Redesigning a minibinder against a GIY-YIG nuclease family protein

The surface this binder covers, on a GIY-YIG nuclease family protein from Alphaproteobacteria, centres on an exposed strand edge, with a neighbouring strand and helices from both ends of the chain nearby. The 83-residue minibinder lays its first strand along that edge. All structures and binding effects here are computed predictions, not experimental findings.

Target: MQAFLEELSEDEMRIIRCAPHPARWSAFAAAHGLNWNIVPFRAGGANAVPAEPGFYCFIVANTAAQLPLVLYPIYAGETGNLRQRYGNYLTDRNSARARRHVRKFLNVFWGEIAFAYATMDIAPPARLVIEKELNDALMPPYSLKDFSAEVKAKRGAWQ

Starting binder: NESDDELLEPVLVIYKKYGKTYYINIFFYRTPSGKIRVEAYLTEVASGKLLGTYREILDKVDPDEAIEKIILEFIKRIDELNQ

Here is the predicted structure of the unmutated complex.
């Protein structure tokens, strides 16, 4: 039985752990004055997103069974133009030139992901600092940033 | 009153079989008395239909073992529903 689970492909099973506690998510947004908006990630969806600098996160949410709503961040970033970045990810989904892990999560979760964004008109060096803080707060599983043993330990620490 | 329990770690499992997509939502809570409450729900995504539930209150939990146990139980349920 355990060997069966180890043999499942990523297309057959995905496990998302360590989603932000709702209070911790709200605290990060309040600390930086961010107002988050969530829109579907779908073909033709870029016009719902402002052409402004800011931060974004791809999320998976389960609302189908009226369960407690939890948002599962799977990838986070920053950009000088949120609308353009949204559109670039739509292109990346079908592009052999796209980063492999990005193309993978966009296709594996297609139809199940949303684009959360917050505008902030600040210079790129300051945006990069906040992006790092965002990734440290969310620890999204598809970020390729080198999450140290310290970060990995934090994901299981409530025991 | 379960509203006082602290959510420790939500887990989402996305499982695809029989041409269908299933969610297994697993929630770990700490009760005011310090115990761990584990809840899980099996849902068919397209319909939103709830196909199974799991609940247990324990003094101590290894989350990896609990997640594996719950997944295996719900896979069995999925297989039975598709016989």

Each candidate is compared with the parent, the best design so far. Replacements are always in the binder, and target residues are identified as such.

1. What follows from Pro10→Phe/Leu12→Ser/Phe28→Met/Tyr41→Trp? Pro10 touches target Val70 and Tyr72, Leu12 target Ile16, Val60 and Tyr72, Phe28 target Trp158, and Tyr41 target Leu67. Result: The candidate ranks worse, with no reliable placement. Serine may leave a hydrophobic patch uncovered, though the replacements cannot be separated.

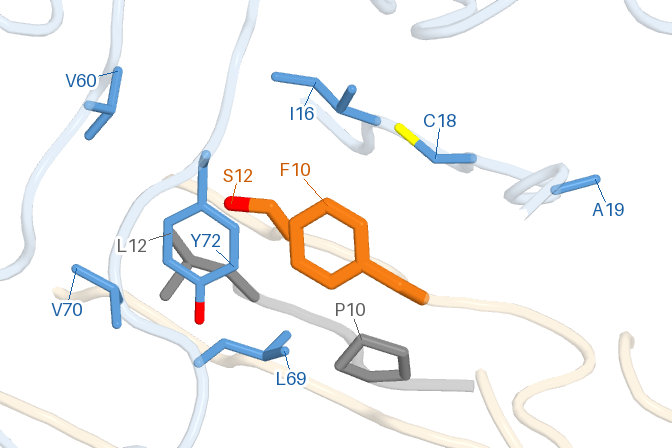
Pro10→Phe/Leu12→Ser near target Ile16, Val60, Val70 and Tyr72, with old side chains gray, new ones orange and target residues blue. The close-ups each come from a single predicted structure, whose polar contacts are dashed; the text goes by what most predictions agree on, which may be fewer bonds.

2. How does Leu7→Ile/Leu12→Lys/Val13→Leu/Phe28→Tyr fare? Leu7 grazes target Pro22, Leu12 covers the target's Val60 patch, Val13 meets target Met13 and Ile15, and Phe28 target Trp158. Result: It ranks far worse, and its docking is uncertain. Burying lysine's charge among nonpolar groups is a plausible cause.

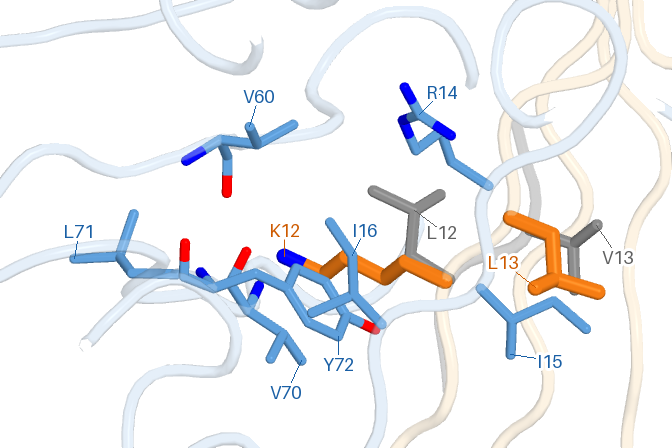
Leu12→Lys/Val13→Leu overlaid on the parent's pose, near target Ile15, Ile16, Val60 and Tyr72.

3. What about Asn25→Asp? On the second strand, Asn25 hydrogen-bonds to target Asn62 and touches target Leu67. Result: This is predicted to strengthen binding and becomes the parent. Aspartate keeps both contacts and also packs against target Asn62, perhaps because a carboxylate accepts that amide's hydrogen bond more readily.

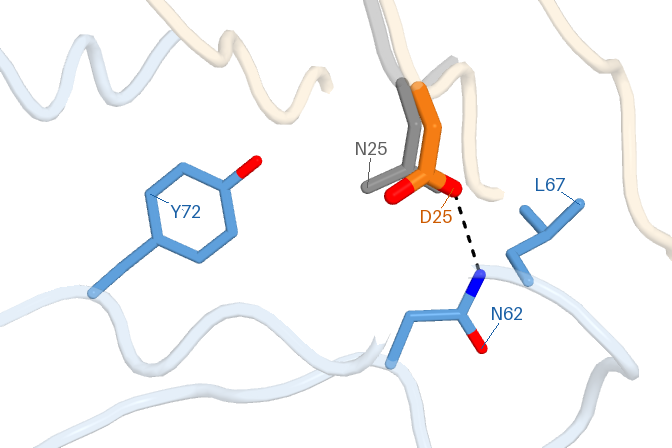
Asn25→Asp beside target Asn62, Leu67 and Tyr72.

4. What does Val11→Leu do? Val11, in the first strand, rests against target Arg17. Result: The design ranks far worse, and no dependable complex emerges. Valine's branching near the backbone favors strands, and the longer leucine may also crowd the paired chains.

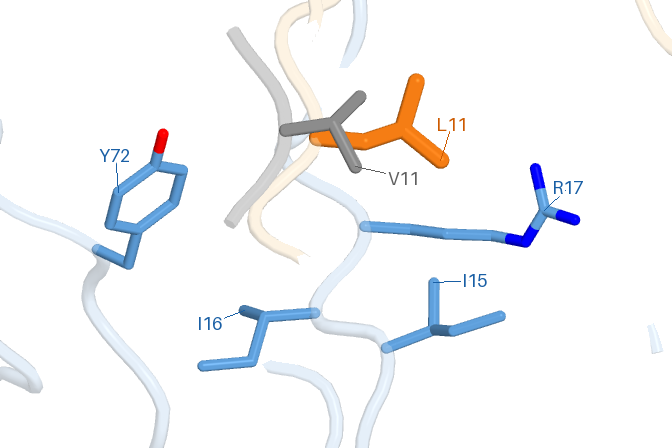
Val11→Leu near target Ile15, Arg17 and Tyr72.

5. Where does Val13→Glu/Asp64→Glu/Glu68→Ala/Ile71→Leu lead? Val13 and Ile71 share target Met13 and Ile15, Asp64 salt-bridges to target Arg17, and Glu68 contacts target Gln2 and Leu5. Result: Binding is predicted to weaken greatly, with no settled pose. Glutamate in Val13's nonpolar surroundings is one suspect.

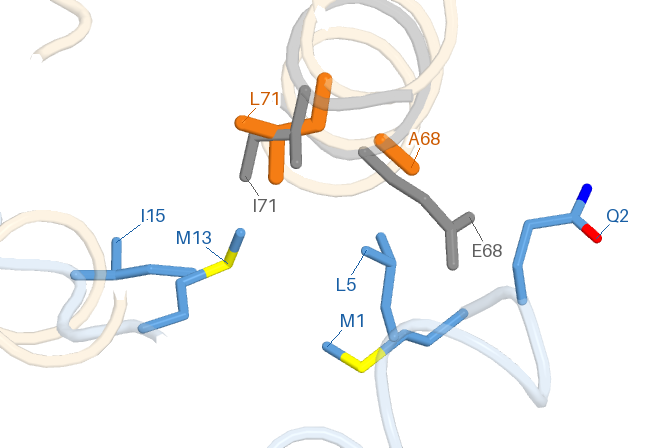
Ile71→Leu/Glu68→Ala overlaid on the parent's pose, near target Gln2, Leu5, Met13 and Ile15.

6. And Glu9→Gln/Glu68→Arg? Glu9 forms a salt bridge with target Arg17, while Glu68, in the helix, hydrogen-bonds to the backbone of target Gln2. Result: The pair ranks worse. Gln9 hydrogen-bonds to target Arg17 and Cys18, and Arg68 keeps its packing but lacks the backbone bond. Neutral glutamine may be a poor substitute for the charge pair.

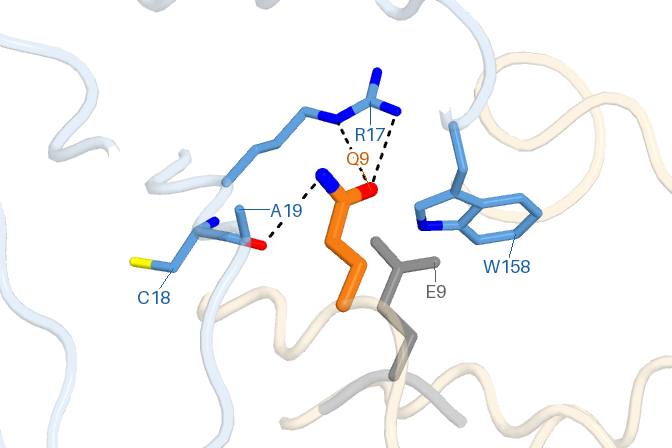
Glu9→Gln near target Arg17, Cys18 and Trp158.

7. What comes of Leu12→Lys/Tyr15→Ala/Phe27→Ile/Ile71→Thr? Leu12 lies against target Tyr72, Tyr15 and Ile71 touch target Met13, and Phe27 brushes target Val70. Result: This ranks far worse and cannot be placed with confidence. Lysine again enters a nonpolar site, while the smaller side chains probably remove packing.

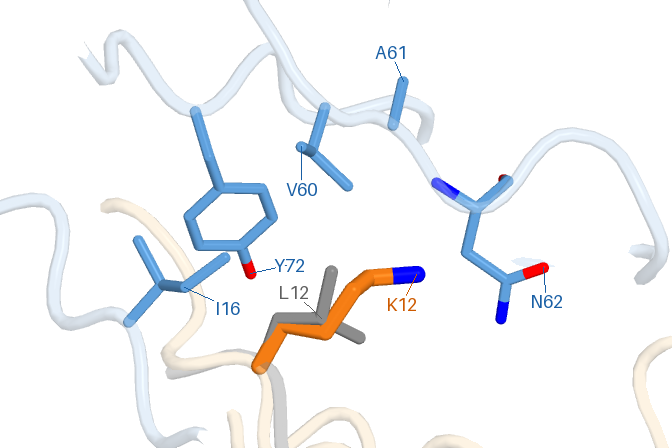
Leu12→Lys overlaid on the parent's pose, near target Ile16, Val60 and Tyr72.

8. How does the interface respond to Leu12→Ala/Tyr23→Ser? Leu12 touches target Tyr72, and Tyr23 target Asn62. Result: Predicted binding weakens sharply, leaving the pose unresolved. Shrinking both probably opens a gap. Every candidate replacing Leu12 has ranked worse, although none changes it alone.

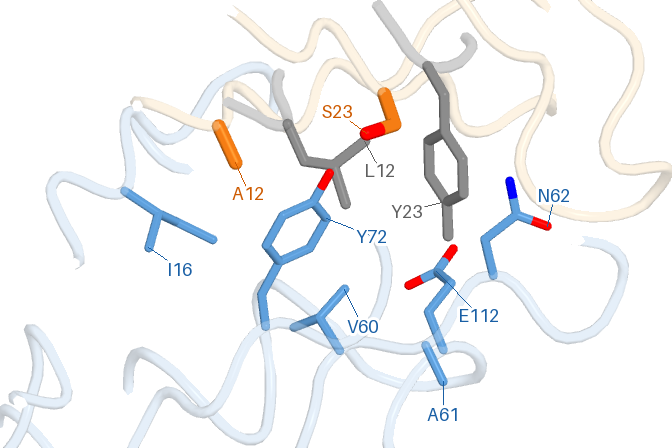
Leu12→Ala/Tyr23→Ser near target Val60, Asn62 and Tyr72.

9. What happens with Ile14→Arg/Asp25→Asn? Ile14 pairs its backbone with target Arg14 and contacts target Phe109 and Glu112; Asp25 bonds to target Asn62. Result: The candidate ranks far worse, without a trustworthy pose. It undoes the earlier gain, and arginine may fit the nonpolar part of Ile14's site poorly.

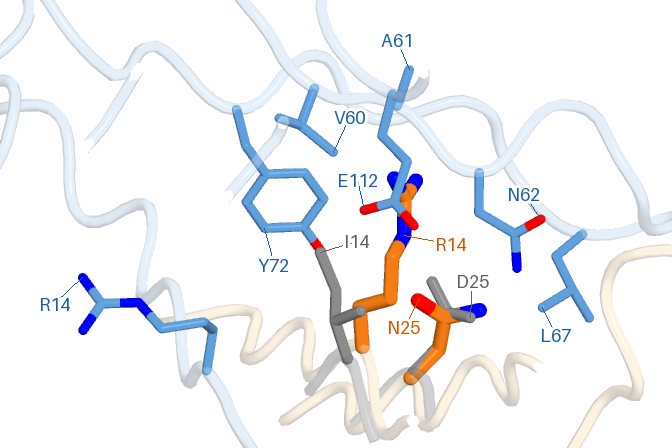
Ile14→Arg/Asp25→Asn overlaid on the parent's pose, near target Arg14, Val60, Asn62 and Glu112.

10. How does Lys16→Arg/Glu68→Lys compare? Lys16 pairs its backbone with target Glu12 and salt-bridges to target Glu112; Glu68 contacts target Gln2 and Leu5. Result: It ranks better, and both replacements carry forward. Arg16 keeps those interactions and hydrogen-bonds to the backbone of target Asp11 and Val108, plausibly helped by its many donors. Lys68 retains contact with target Leu5.

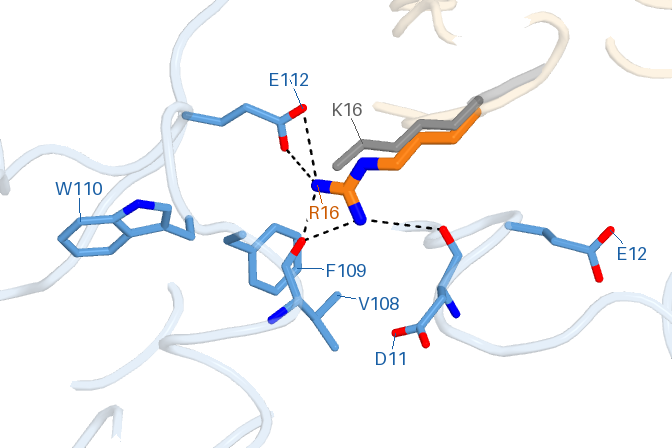
Lys16→Arg near target Asp11, Glu12, Val108 and Glu112.

11. What of Leu7→Pro/Pro10→Leu/Lys49→Glu/Ile75→Lys? Leu7 and Lys49 have no lasting target contact, Pro10 touches target Cys18, Val70 and Tyr72, and Ile75 skims target Phe4 and Met13. Result: The set is predicted to strengthen binding and becomes the parent. Pro7 meets target Pro20 and Pro22, Leu10 meets target Pro20, and Lys75 salt-bridges to target Glu10; Glu49 stays clear. Added packing and charge pairing may both contribute.

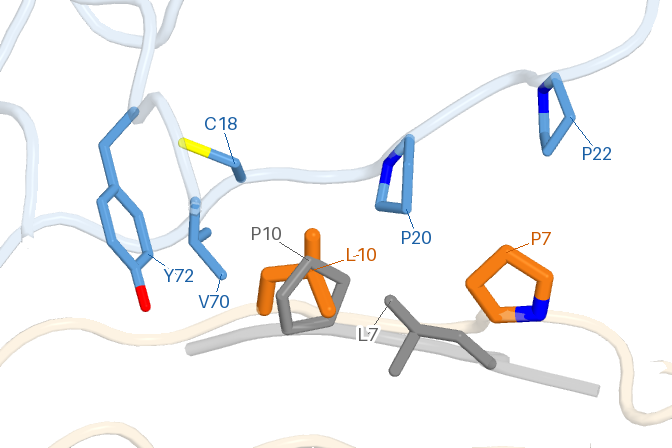
Pro10→Leu/Leu7→Pro near target Cys18, Pro20 and Pro22.

12. What is the effect of Leu8→Val/Glu9→Asp/Ile36→Thr/Pro63→Ile? Leu8, Ile36 and Pro63 surround target Trp158, and Glu9 salt-bridges to target Arg17 and Arg155. Result: The design ranks far worse. The new residues hardly reach the target, and Phe28 also loses the tryptophan. Shorter side chains at 8 and 9 probably cannot span the distance.

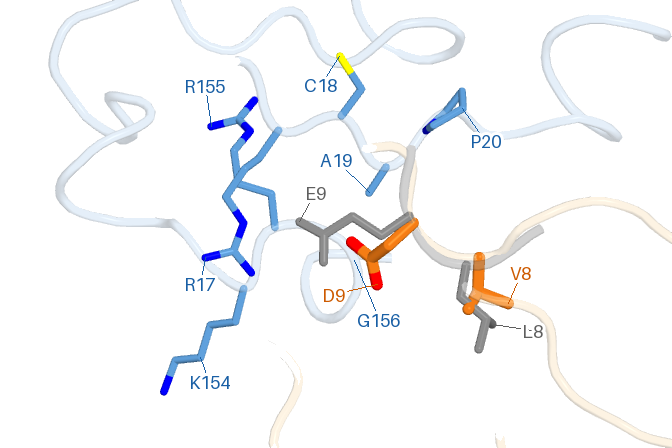
Glu9→Asp/Leu8→Val near target Arg17, Ala19 and Arg155.

13. Where does Val13→Met/Ile67→Tyr land? Val13 touches target Ile15, and Ile67 target Met1. Result: It ranks far worse. Met13 adds contact with the target's own Met13, and Tyr67 reaches target Leu5 and Arg155, but Val11 loses contacts and Asp64 its salt bridge to target Arg17. The extra bulk may displace its neighbours.

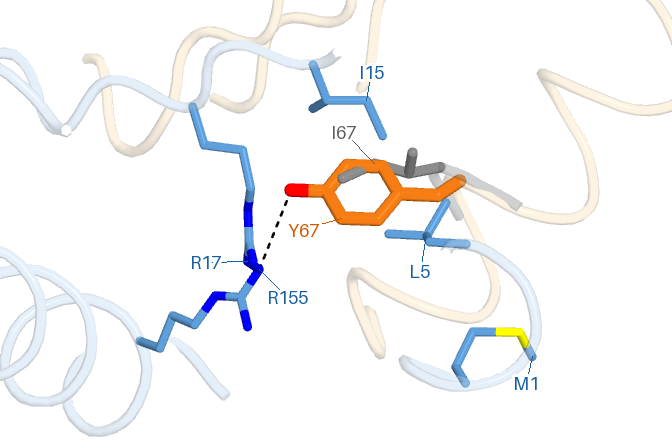
Ile67→Tyr near target Met1, Leu5, Arg17 and Arg155.

14. What does Lys68→Glu bring? In this parent, Lys68 lies against target Met1 and Phe4. Result: The reversion is predicted to weaken binding. Glu68 keeps only target Phe4, and Ile14 loses target Phe109. Lysine's longer hydrocarbon stem may pack better. Positive charge is no guarantee, since the candidate carrying Arg68 also ranks worse.

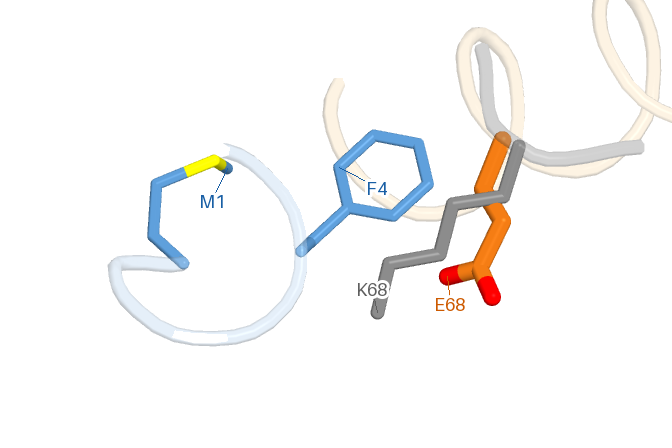
Lys68→Glu beside target Met1 and Phe4.

15. How about Leu8→Met/Lys17→Phe/Arg30→Met/Tyr41→Glu? Leu8 and Arg30 flank target Trp158, Lys17 salt-bridges to target Glu10, and Tyr41 touches target Leu67. Result: This candidate ranks worse. Met8 keeps the tryptophan, Met30 shifts to target Ala157, Phe17 touches target Asp11, and Glu41 bonds to the backbone of target Gln66 and Leu67. The lost salt bridge and tryptophan contact may outweigh these additions.

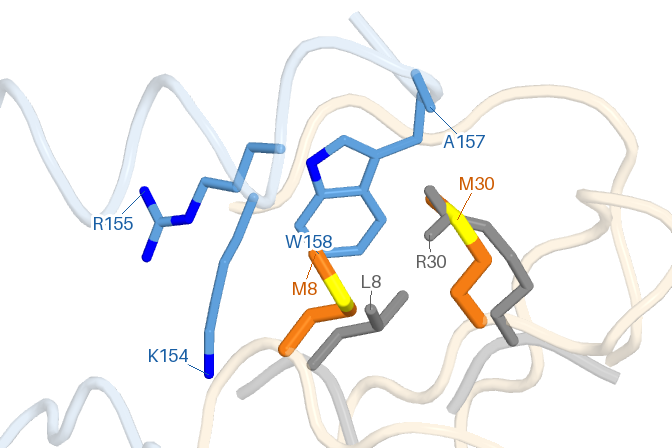
Leu8→Met/Arg30→Met near target Lys154, Ala157 and Trp158.

16. What follows from Leu10→Met/Ile14→Arg/Tyr15→Phe/Ala46→Gly? Leu10 touches target Pro20, Ile14 target Val60, Phe109 and Glu112, and Tyr15 hydrogen-bonds to target Glu10; Ala46 has no regular partner. Result: It ranks worse. Met10 adds target Val70, and Arg14 salt-bridges to target Glu12 and Glu112, so arginine can be accommodated here. However, it loses target Val60, and Phe15 lacks the bonding hydroxyl, losses that may outweigh the gains.

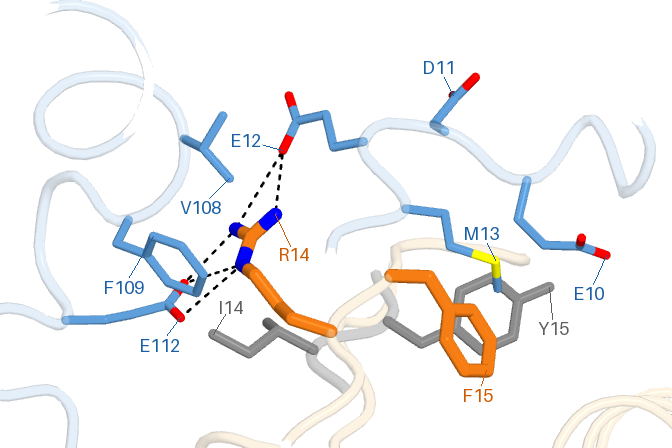
Ile14→Arg/Tyr15→Phe near target Glu10, Glu12, Phe109 and Glu112.

The best design is candidate 11, carrying Leu7→Pro/Pro10→Leu/Lys16→Arg/Asn25→Asp/Lys49→Glu/Glu68→Lys/Ile75→Lys. It ranks far better than the start, with a confidently predicted interface.

Final binder: NESDDEPLELVLVIYRKYGKTYYIDIFFYRTPSGKIRVEAYLTEVASGELLGTYREILDKVDPDEAIKKIILEFKKRIDELNQ

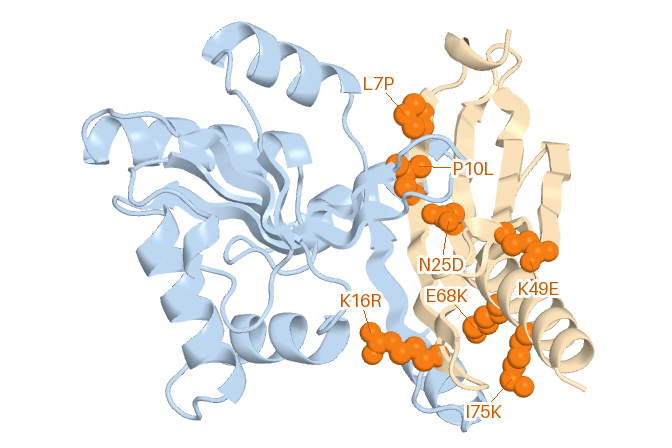
The whole final complex, with the target pale blue, the binder pale orange and side chains that differ from the start as orange spheres.

What does this target want? The predictions favor a strand whose positions 10, 12, 14 and 16 pair with the backbone of target Cys18, Ile16, Arg14 and Glu12. Along it, they favor compact valines at 11 and 13, and hydrophobic Leu12 and Ile14 over target Val60. Binder Leu8, Phe28, Arg30, Ile36 and Pro63 enclose target Trp158, while Pro7 and Leu10 cover target Pro20.

Around this core, the preferred design matches charges: Glu9 and Asp64 face target Arg17, Arg16 faces target Glu112, and Lys17 and Lys75 face target Glu10. Asp25 hydrogen-bonds to target Asn62, and Lys68 packs against the start of the target chain. Only the choices at 11, 25 and 68 are tested singly, so the rest is inferred from grouped replacements. The predictions argue against small or charged residues at 12, extra bulk at 11, 13 or 67, a shorter or neutral residue at 9, and thinning the cover around target Trp158.